The surface that the binder covered was an exposed edge of a β-sheet, flanked by a helix bearing both hydrophobic and acidic side chains and by the C-terminal helix. It belonged to a bacterial fluoroacetyl-CoA-specific thioesterase-like domain-containing protein. Every structure and binding outcome described here was computed rather than measured.

Target sequence: MSEALIGLSASTTQTVSEAMLAKNVGSGTVAVFATPELILLLEKTAVAALDGKLEPGATTVGSGLDVSHLAATPVGMQVECRAEVTAVEGRKVVFKVTADDAKEPIAEGTHTRFIVDAGKFQTRADAKMDTG

Starting minibinder, 91 residues: GEEEAEAEVLGARLRLRGRSNGGRLPTKGFLQFEPSSEDPEEILAQMQAAYKVLVEKYNSMSPALKAVALALLRFLKRRVAKLEAFVKANQ

The predicted pose of the binder on its target:
């Protein structure tokens, strides 16, 4: 794997919907942005940072997570997630991840993805294949 | 108060921390899963073992820990399914 991946980044923006609230995903009884939804959003942002940057036939699988969820966010408020590749060790790609709502930081930490090569299928994928 | 849980499962590290505000969803939580391998089959076994440990402990966790534990449970469950498919495809 190329260390040229270091420094790749992406950001995503999400308005917290009713469906994303802790009370509606089973992670509590309160009407705030659920931790499981935040983790999913951080992961999607990390995937986006690698979009179009991997070898043909390669993709990644989340293999590690080390995240603090710092503050509650109400429905209707916008969240911005950021992910940046900070290290590559063989097939392991390490991201710094953060998230903010309109008022304050709400998440920080690291996420690790593992590059996998579906070698027998790589001839069907080319440079224009989307990761999503 | 702040509550914690941790385990080591097949060399992988699992840690959770949650903070209760009188029954409200914690405003500070932490979750970690750190595998000890780069081999897909070993990572799969570690994730399966970690998932089993979390499921076994879940119902005894406080609400604060359950909130972060659910996020980690969903992360692990999704990854096990994808990794199983990858391993099968490359046998």
């Amino acid at each position: 794997m190329s260390e040229a991946l270091i420094g790749l980044s992406a950001s995503t923006t999400q308005t917290v919907s009713e469906a994303m609230l802790a009370k509606n995903v089973g992670s509590g009884t309160v009407a705030v942005f659920a931790t499981p939804e935040l983790i999913l959003l951080l992961e999607k942002t990390a995937v986006a940072a690698l979009d179009g940057k991997l070898e043909p036939g390669a993709t990644t699988v989340g293999s590690g997570l080390d995240v603090s969820h710092l503050a509650a966010t109400p429905v209707g408020m916008q969240v911005e997630c950021r992910a940046e590749v900070t290290a590559v060790e063989g097939r392991k790609v390490v991201f710094k991840v953060t998230a903010d709502d309109a008022k304050e930081p709400i998440a920080e930490g690291t996420h690790t993805r593992f590059i996998v090569d579906a070698g027998k299928f790589q001839t069907r994928a080319d440079a224009k294949m989307d990761t999503g | 108060g702040e509550e914690e849980a941790e385990a080591e499962v097949l060399g992988a590290r699992l840690r959770l921390r949650g903070r209760s505000n009188g029954g409200r969803l914690p405003t500070k939580g932490f979750l970690q899963f750190e595998p000890s391998s780069e081999d897909p089959e070993e990572i799969l076994a570690q994730m399966q073992a970690a998932y089993k440990v979390l499921v076994e402990k879940y119902n005894s966790m406080s609400p604060a820990l359950k909130a972060v534990a659910l996020a980690l449970l969903r992360f692990l469950k999704r990854r096990v399914a994808k990794l199983e498919a990858f391993v099968k495809a490359n046998q």

The binder's third strand paired with the target's edge strand at L65, V67 and H69. Its second helix lay across target P36, E43 and G62, while its first helix reached target S63 and F114.

The first candidate combined T27Q, in the pairing strand, with E38D, in the following loop. T27 had made a backbone hydrogen bond with target A71; E38 had touched target R91 and F114, close to the like-charged E89. Scored against the starting design, the variant was predicted to bind better, and it became the running best. Q27 only grazed the target, while D38 formed a salt bridge with target K92. Trading repulsion for attraction may have helped, although neither mutation was tried alone.

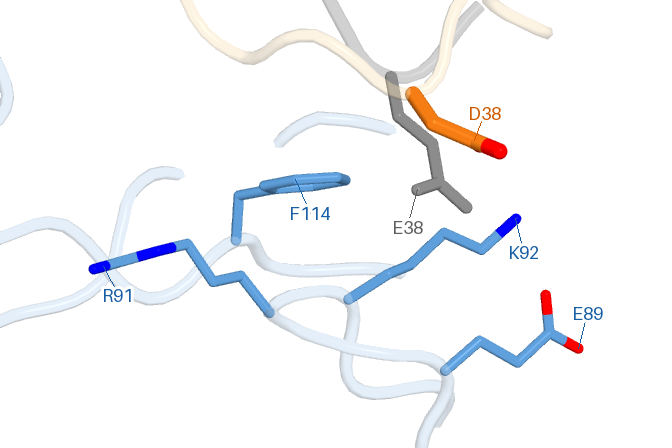
E38D near target E89, R91, K92 and F114, with the old side chain gray, the new one orange and target residues blue. These views use one predicted model apiece and draw its polar contacts as dashes; the text counts only contacts that most of the models share.

L31Y altered a strand leucine that had rested against target I39, L65 and V67. It was expected to lower affinity sharply. No reliable binding arrangement emerged, suggesting that this hydrophobic patch could not accommodate a large ring with a polar tip.

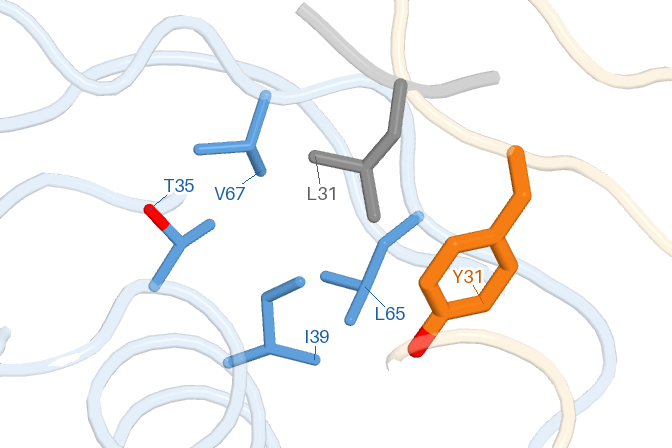
L31Y beside target T35, I39, L65 and V67.

The next candidate paired D38E with I43Y in the first helix. D38 had bridged to target K92, and I43 had touched target S63 and F114. According to the prediction, the variant bound far worse than the running best. It could not be placed with confidence, so no contacts showed which mutation was responsible.

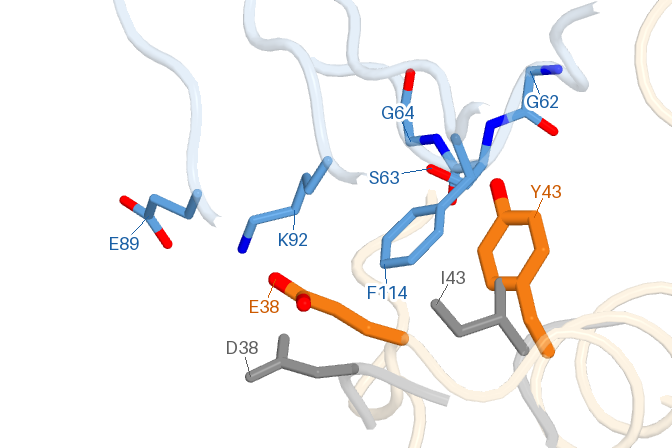
I43Y and D38E, laid onto the earlier pose, near target S63, E89, K92 and F114.

A45E put an acid at a first-helix position with no lasting target contact. The predicted effect was that binding became neither stronger nor weaker, and the mutation was not kept. E45 formed a salt bridge with target K128, as did binder E41 with target R124. Such surface pairs may barely repay the cost of displacing water.

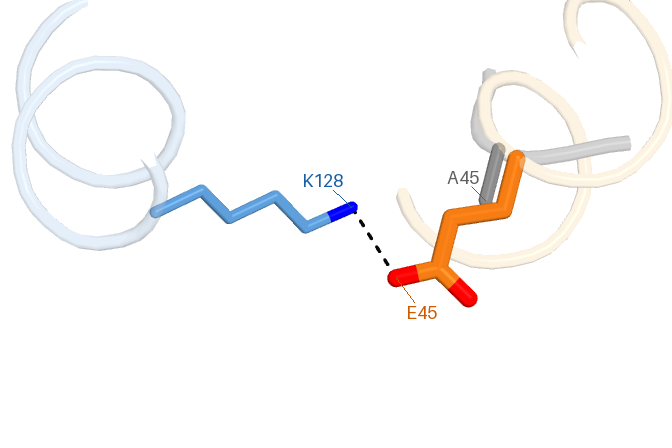
A45E beside target K128.

A7D changed a first-strand residue away from the interface, and R74S a second-helix residue that had leaned on target P36. Relative to the running best, the pair greatly weakened the modelled association. Neither new residue held a contact, the binder shifted, and its R79 lost a salt bridge with target E43. Either the loss of the arginine or a disturbance of the binder's fold could have been responsible.

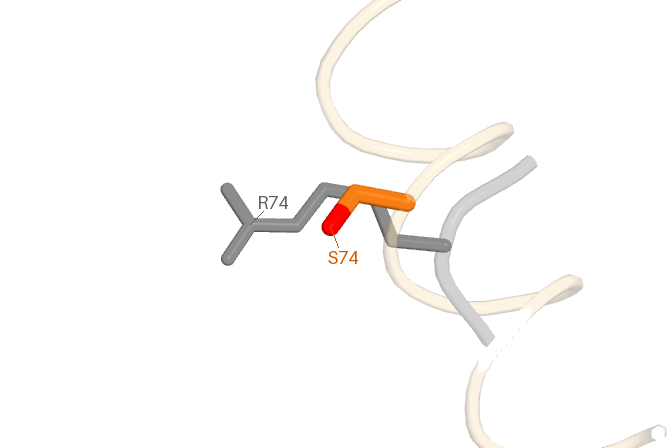
R74S, with the old binder laid onto the new pose.

A67K lengthened a second-helix alanine that had brushed target S27, T35 and P36. Its predicted binding was judged worse than that of the running best. The lysine lay against target S27 without an acidic partner, perhaps leaving its charge poorly compensated.

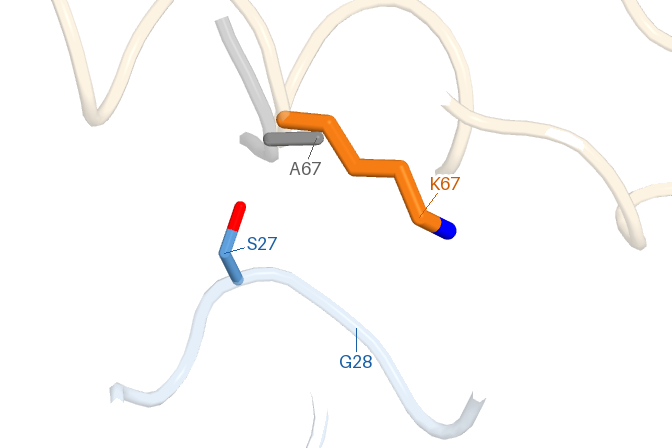
A67K beside target S27 and G28.

F30Q and F75Y came together. In the strand, F30 had covered target D66 and V67; in the second helix, F75 had nestled among target E43, G62, G64, L65 and H111. The pair was expected to lower affinity. Q30 hydrogen-bonded to target D66 and Y75 to the backbone of target S63. These bonds possibly failed to offset the burial of polar groups, though the two effects could not be separated.

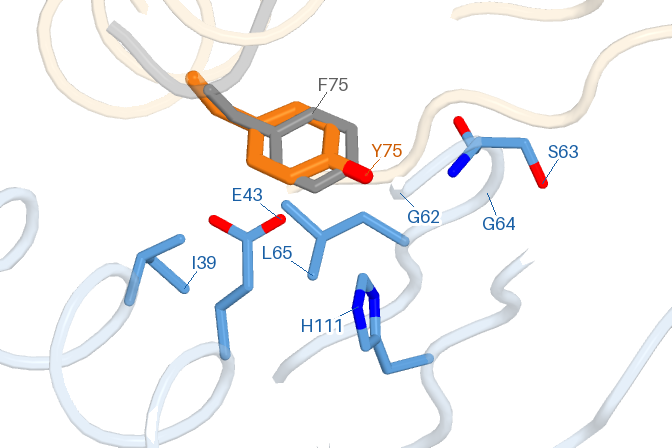
F75Y among target I39, E43, S63, L65 and H111.

R79N shortened a second-helix arginine that had formed a salt bridge with target E43 and touched G62, but also lay near target R113. According to the prediction, this variant bound better, and it became the running best. N79 hydrogen-bonded to target E43 and the G62 backbone while fitting against V61. The neutral amide apparently satisfied this polar site without repelling R113.

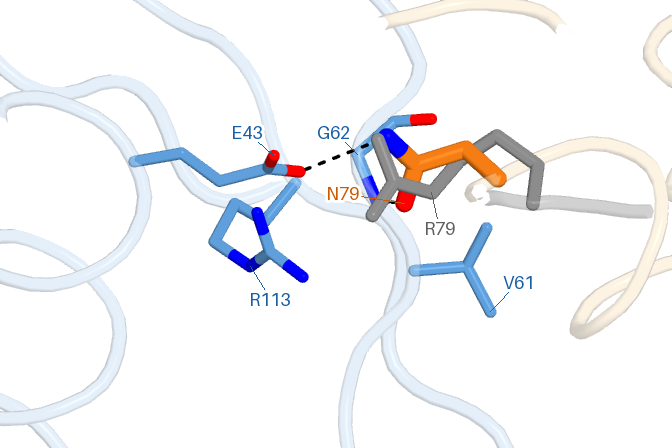
R79N among target E43, V61, G62 and R113.

L25P replaced a loop leucine that had no persistent contact with the target. Binding was expected to be about the same, and the mutation was set aside. The proline also stayed clear of the target, consistent with the unchanged result.

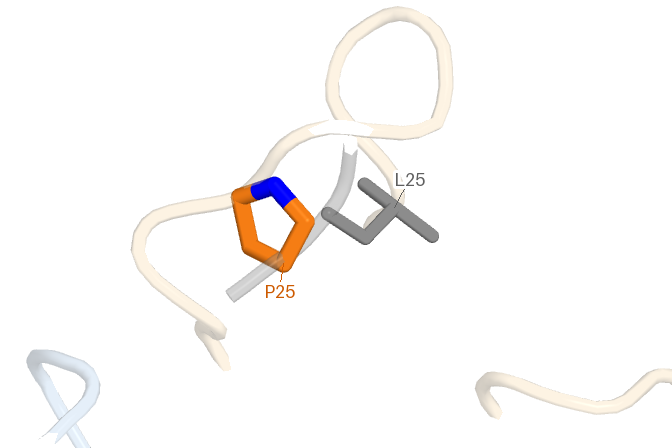
L25P in the binder.

L31F returned to the strand leucine, which had been touching target I39 and V67. Relative to the running best, it weakened the computed association. F31 kept the backbone bond to target V67 and also reached T35 and L65. Taken with the tyrosine result, this suggested that leucine's shape suited the patch better than an aromatic ring did.

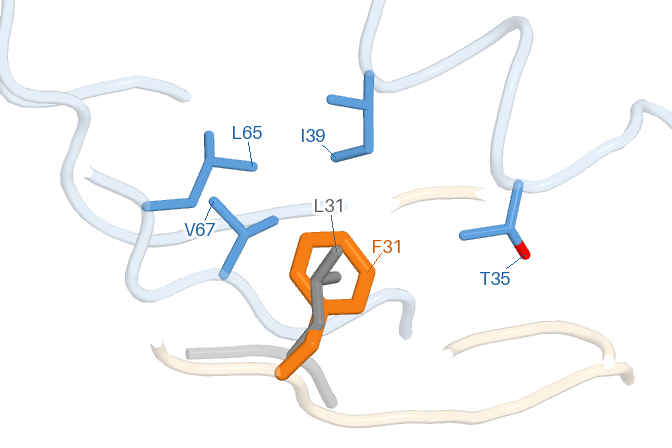
L31F beside target T35, I39, L65 and V67.

A67E and R74N both lay in the second helix, where A67 had touched target S27 and R74 had bonded to the backbone of target V25. Predicted binding was judged equivalent, and neither was retained. E67 hydrogen-bonded to target T35, while N74 scarcely reached target P36. A gain at one position may have balanced a loss at the other.

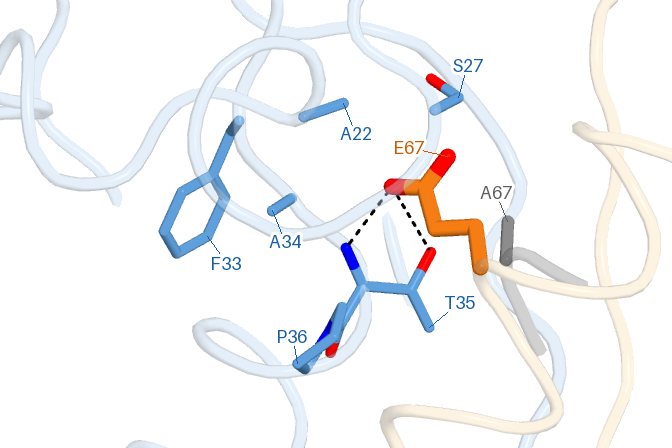
A67E near target S27, A34, T35 and P36.

Another candidate carried P40I and Y58W in the first helix and R78Y in the second. P40 had rested on target F114, Y58 had skimmed target G26, and R78 had lain on target L40 while pairing with E43. The set was expected to lower affinity greatly. I40 met target V116 and A118, W58 made no stable contact, and Y78 lay along the target helix without a salt bridge. The binder also shifted. Losing the charge pair was one plausible cause among several.

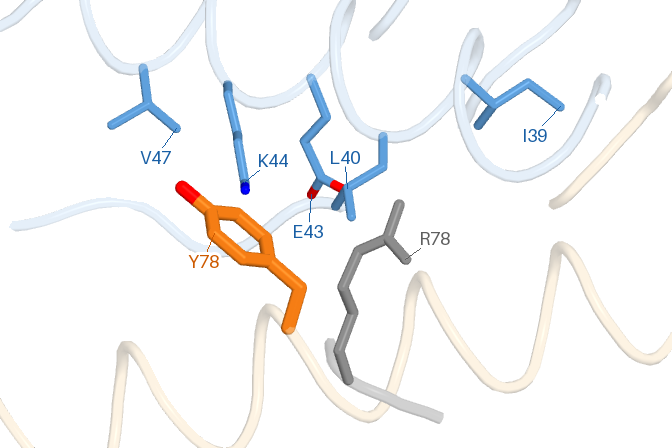
R78Y beside target L40, E43, K44 and V47.

D38E and N79R restored two starting residues. D38 had been only lightly touching target K92 and F114, whereas N79 had bonded to target E43 and G62. According to the prediction, the variant bound far worse than the running best. R79 regained its salt bridge with target E43 but again approached R113, and E38 sat near target E89. Repulsion at either site, or both, probably contributed.

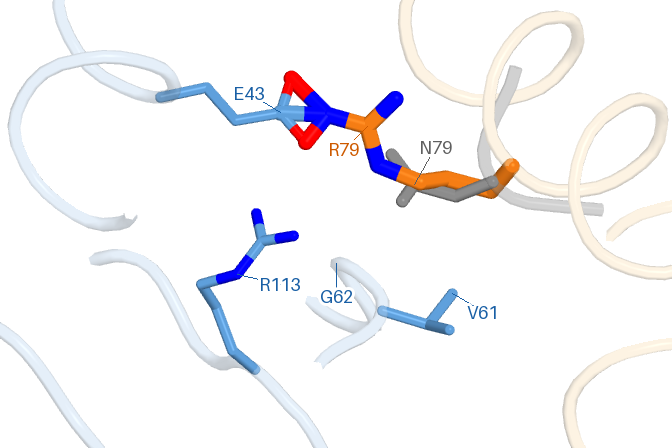
N79R among target E43, V61, G62 and R113.

L25P was then combined with G29L. L25 had been free of the target, and G29, in the pairing strand, had made a backbone bond with target H69. Binding was predicted to become neither stronger nor weaker, so the running best stood. The strand nevertheless slid: Q27 now paired with target H69, L29 paired with target V67 and took over L31's contact with target I39, and P25 reached target H69, A71 and A72. One leucine seemed simply to have replaced another.

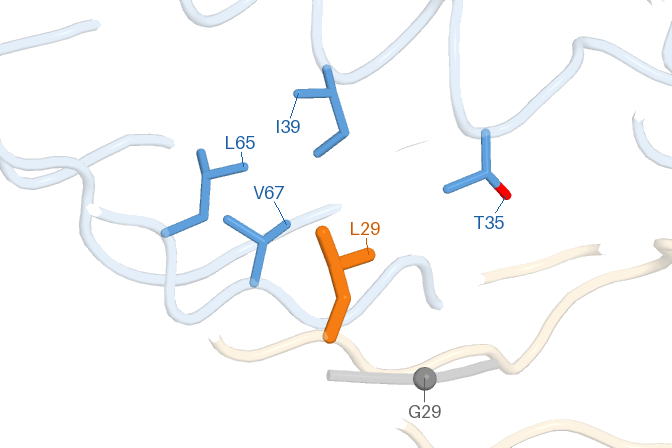
G29L near target T35, I39, L65 and V67, with the old binder laid onto the new pose.

L25P was also tried with L76M, at a second-helix position that likewise lacked a regular target contact. The pair did not appreciably alter the modelled association and was dropped. P25 just brushed target V30 and A72, and M76 stayed off the target, so neither appeared to add much.

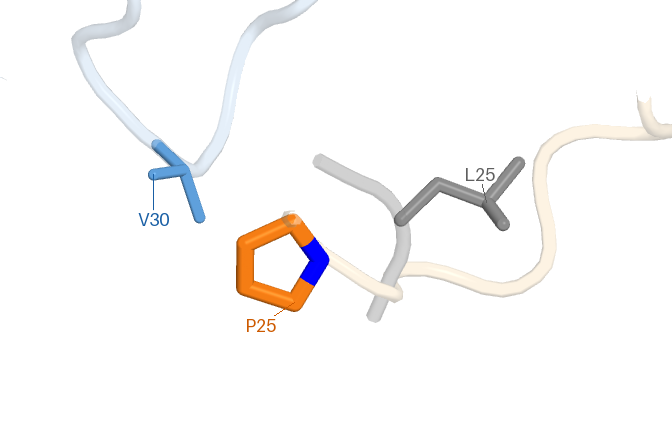
L25P near target V30.

R19E reversed a charge in the binder's second strand, outside the interface. Its computed binding was judged equivalent, and it was not carried forward. E19 found no target partner either, which probably explained the tolerance.

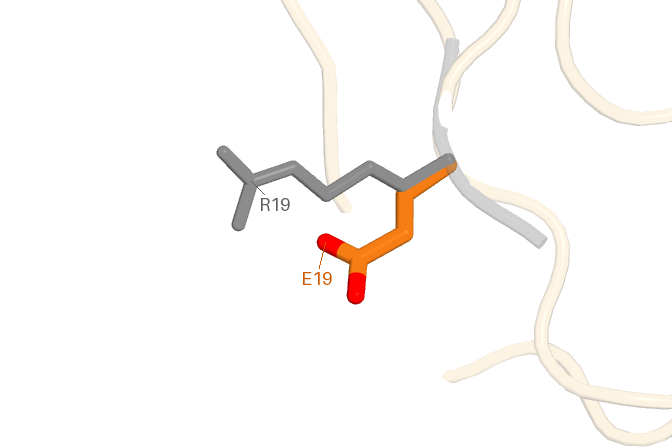
R19E in the binder.

A67Y, N79F and A89L enlarged three second-helix residues. A67 had touched target S27, N79 had bonded to target E43 and G62, and A89 had grazed target F121. Together they were expected to lower affinity. Y67 lay on target S27 and G28, F79 touched only target V61, and L89 held no contact. The loss of the asparagine's hydrogen bonds was a reasonable but unisolated explanation.

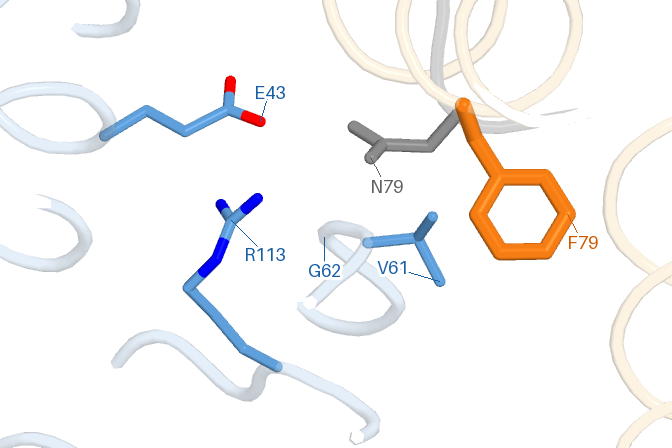
N79F among target E43, V61, G62 and R113.

G18V, in the second strand, came with L25P and G29L. Of the old residues, only G29 had engaged the target, through its backbone bond with H69. According to the prediction, this variant bound better, and it became the running best. The strand slid by two residues, pairing binder Q27, L29, L31 and F33 with target H69, V67, L65 and S63, respectively. L29 settled against target T35 and I39, and P25 against target L70 and A71. Because L25P with G29L had been neutral, G18V appeared to make the difference in this combination. V18 had no steady target contact, but valine favors β-structure and may have steadied the binder's sheet.

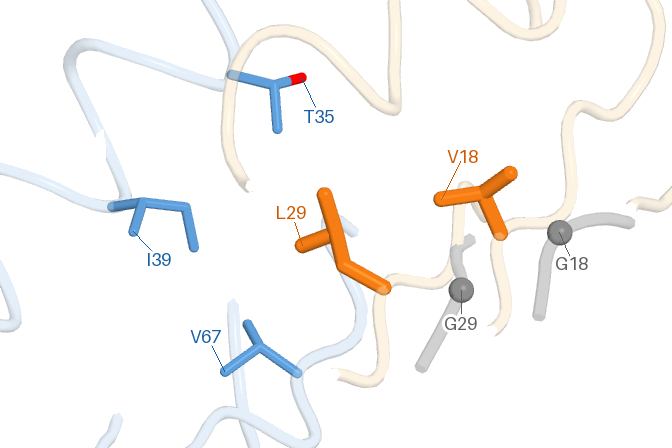
G29L and G18V with target T35, I39 and V67, the old binder laid onto the new pose.

N79T, F86Y and A89K changed the second helix. N79 had bonded to target E43 and G62, F86 had sat among target T59, V116, D117 and A118, and A89 had been free. Binding was predicted to become much weaker. T79 touched only target V61, Y86 touched target A118 and bonded to its backbone, and K89 found no partner. Binder E41 also lost its salt bridge with target R124. The missing bonds at 79 and the reduced packing at 86 could both have mattered.

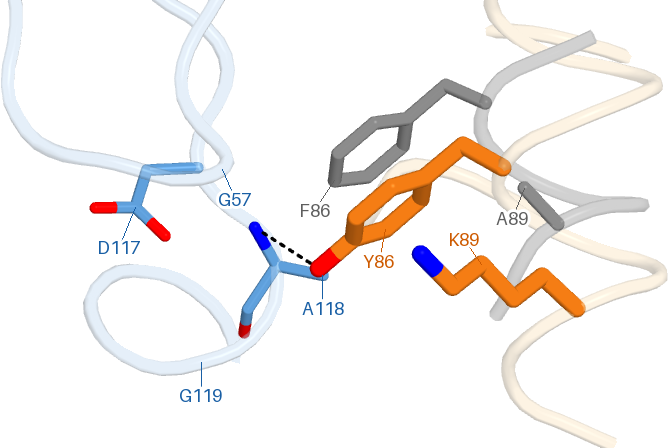
F86Y and A89K near target G57, D117, A118 and G119, with the old binder laid onto the new pose.

The best design overall carried G18V, L25P, T27Q, G29L, E38D and R79N. It was predicted to bind far better than the starting design, with a confidently modelled interface.

Final sequence: GEEEAEAEVLGARLRLRVRSNGGRPPQKLFLQFEPSSDDPEEILAQMQAAYKVLVEKYNSMSPALKAVALALLRFLKRNVAKLEAFVKANQ

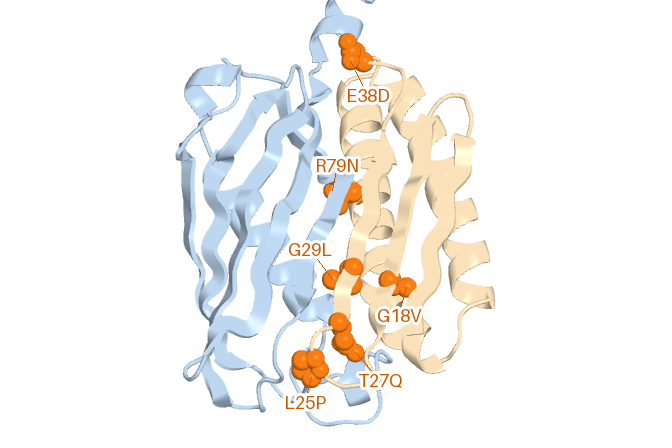
The final complex, with the target pale blue, the binder pale orange and side chains that differ from the start as orange spheres.

The predictions favored a binder strand paired along target S63 to H69, with a leucine facing target I39. That leucine was at binder position 29 in the final register, accompanied by proline at 25 and a supporting valine at 18. In the second helix, they favored a small neutral amide at 79, between target E43 and R113. The best design also kept a small alanine at 67, phenylalanines at 75 and 86 against the target's sheet, and arginines at 74 and 78 for the target's V25 backbone and E43. Acidic binder residues at 38, 39 and 41 met target R91 and R124.

The predictions disfavored aromatic rings in place of the leucine facing target I39, and lysine at binder position 67. On the less direct evidence of combined mutations, they also disfavored tyrosine at 75, 78 or 86, and like charges reaching toward target E89 or R113. An added hydrogen bond or surface salt bridge did not by itself ensure better predicted binding.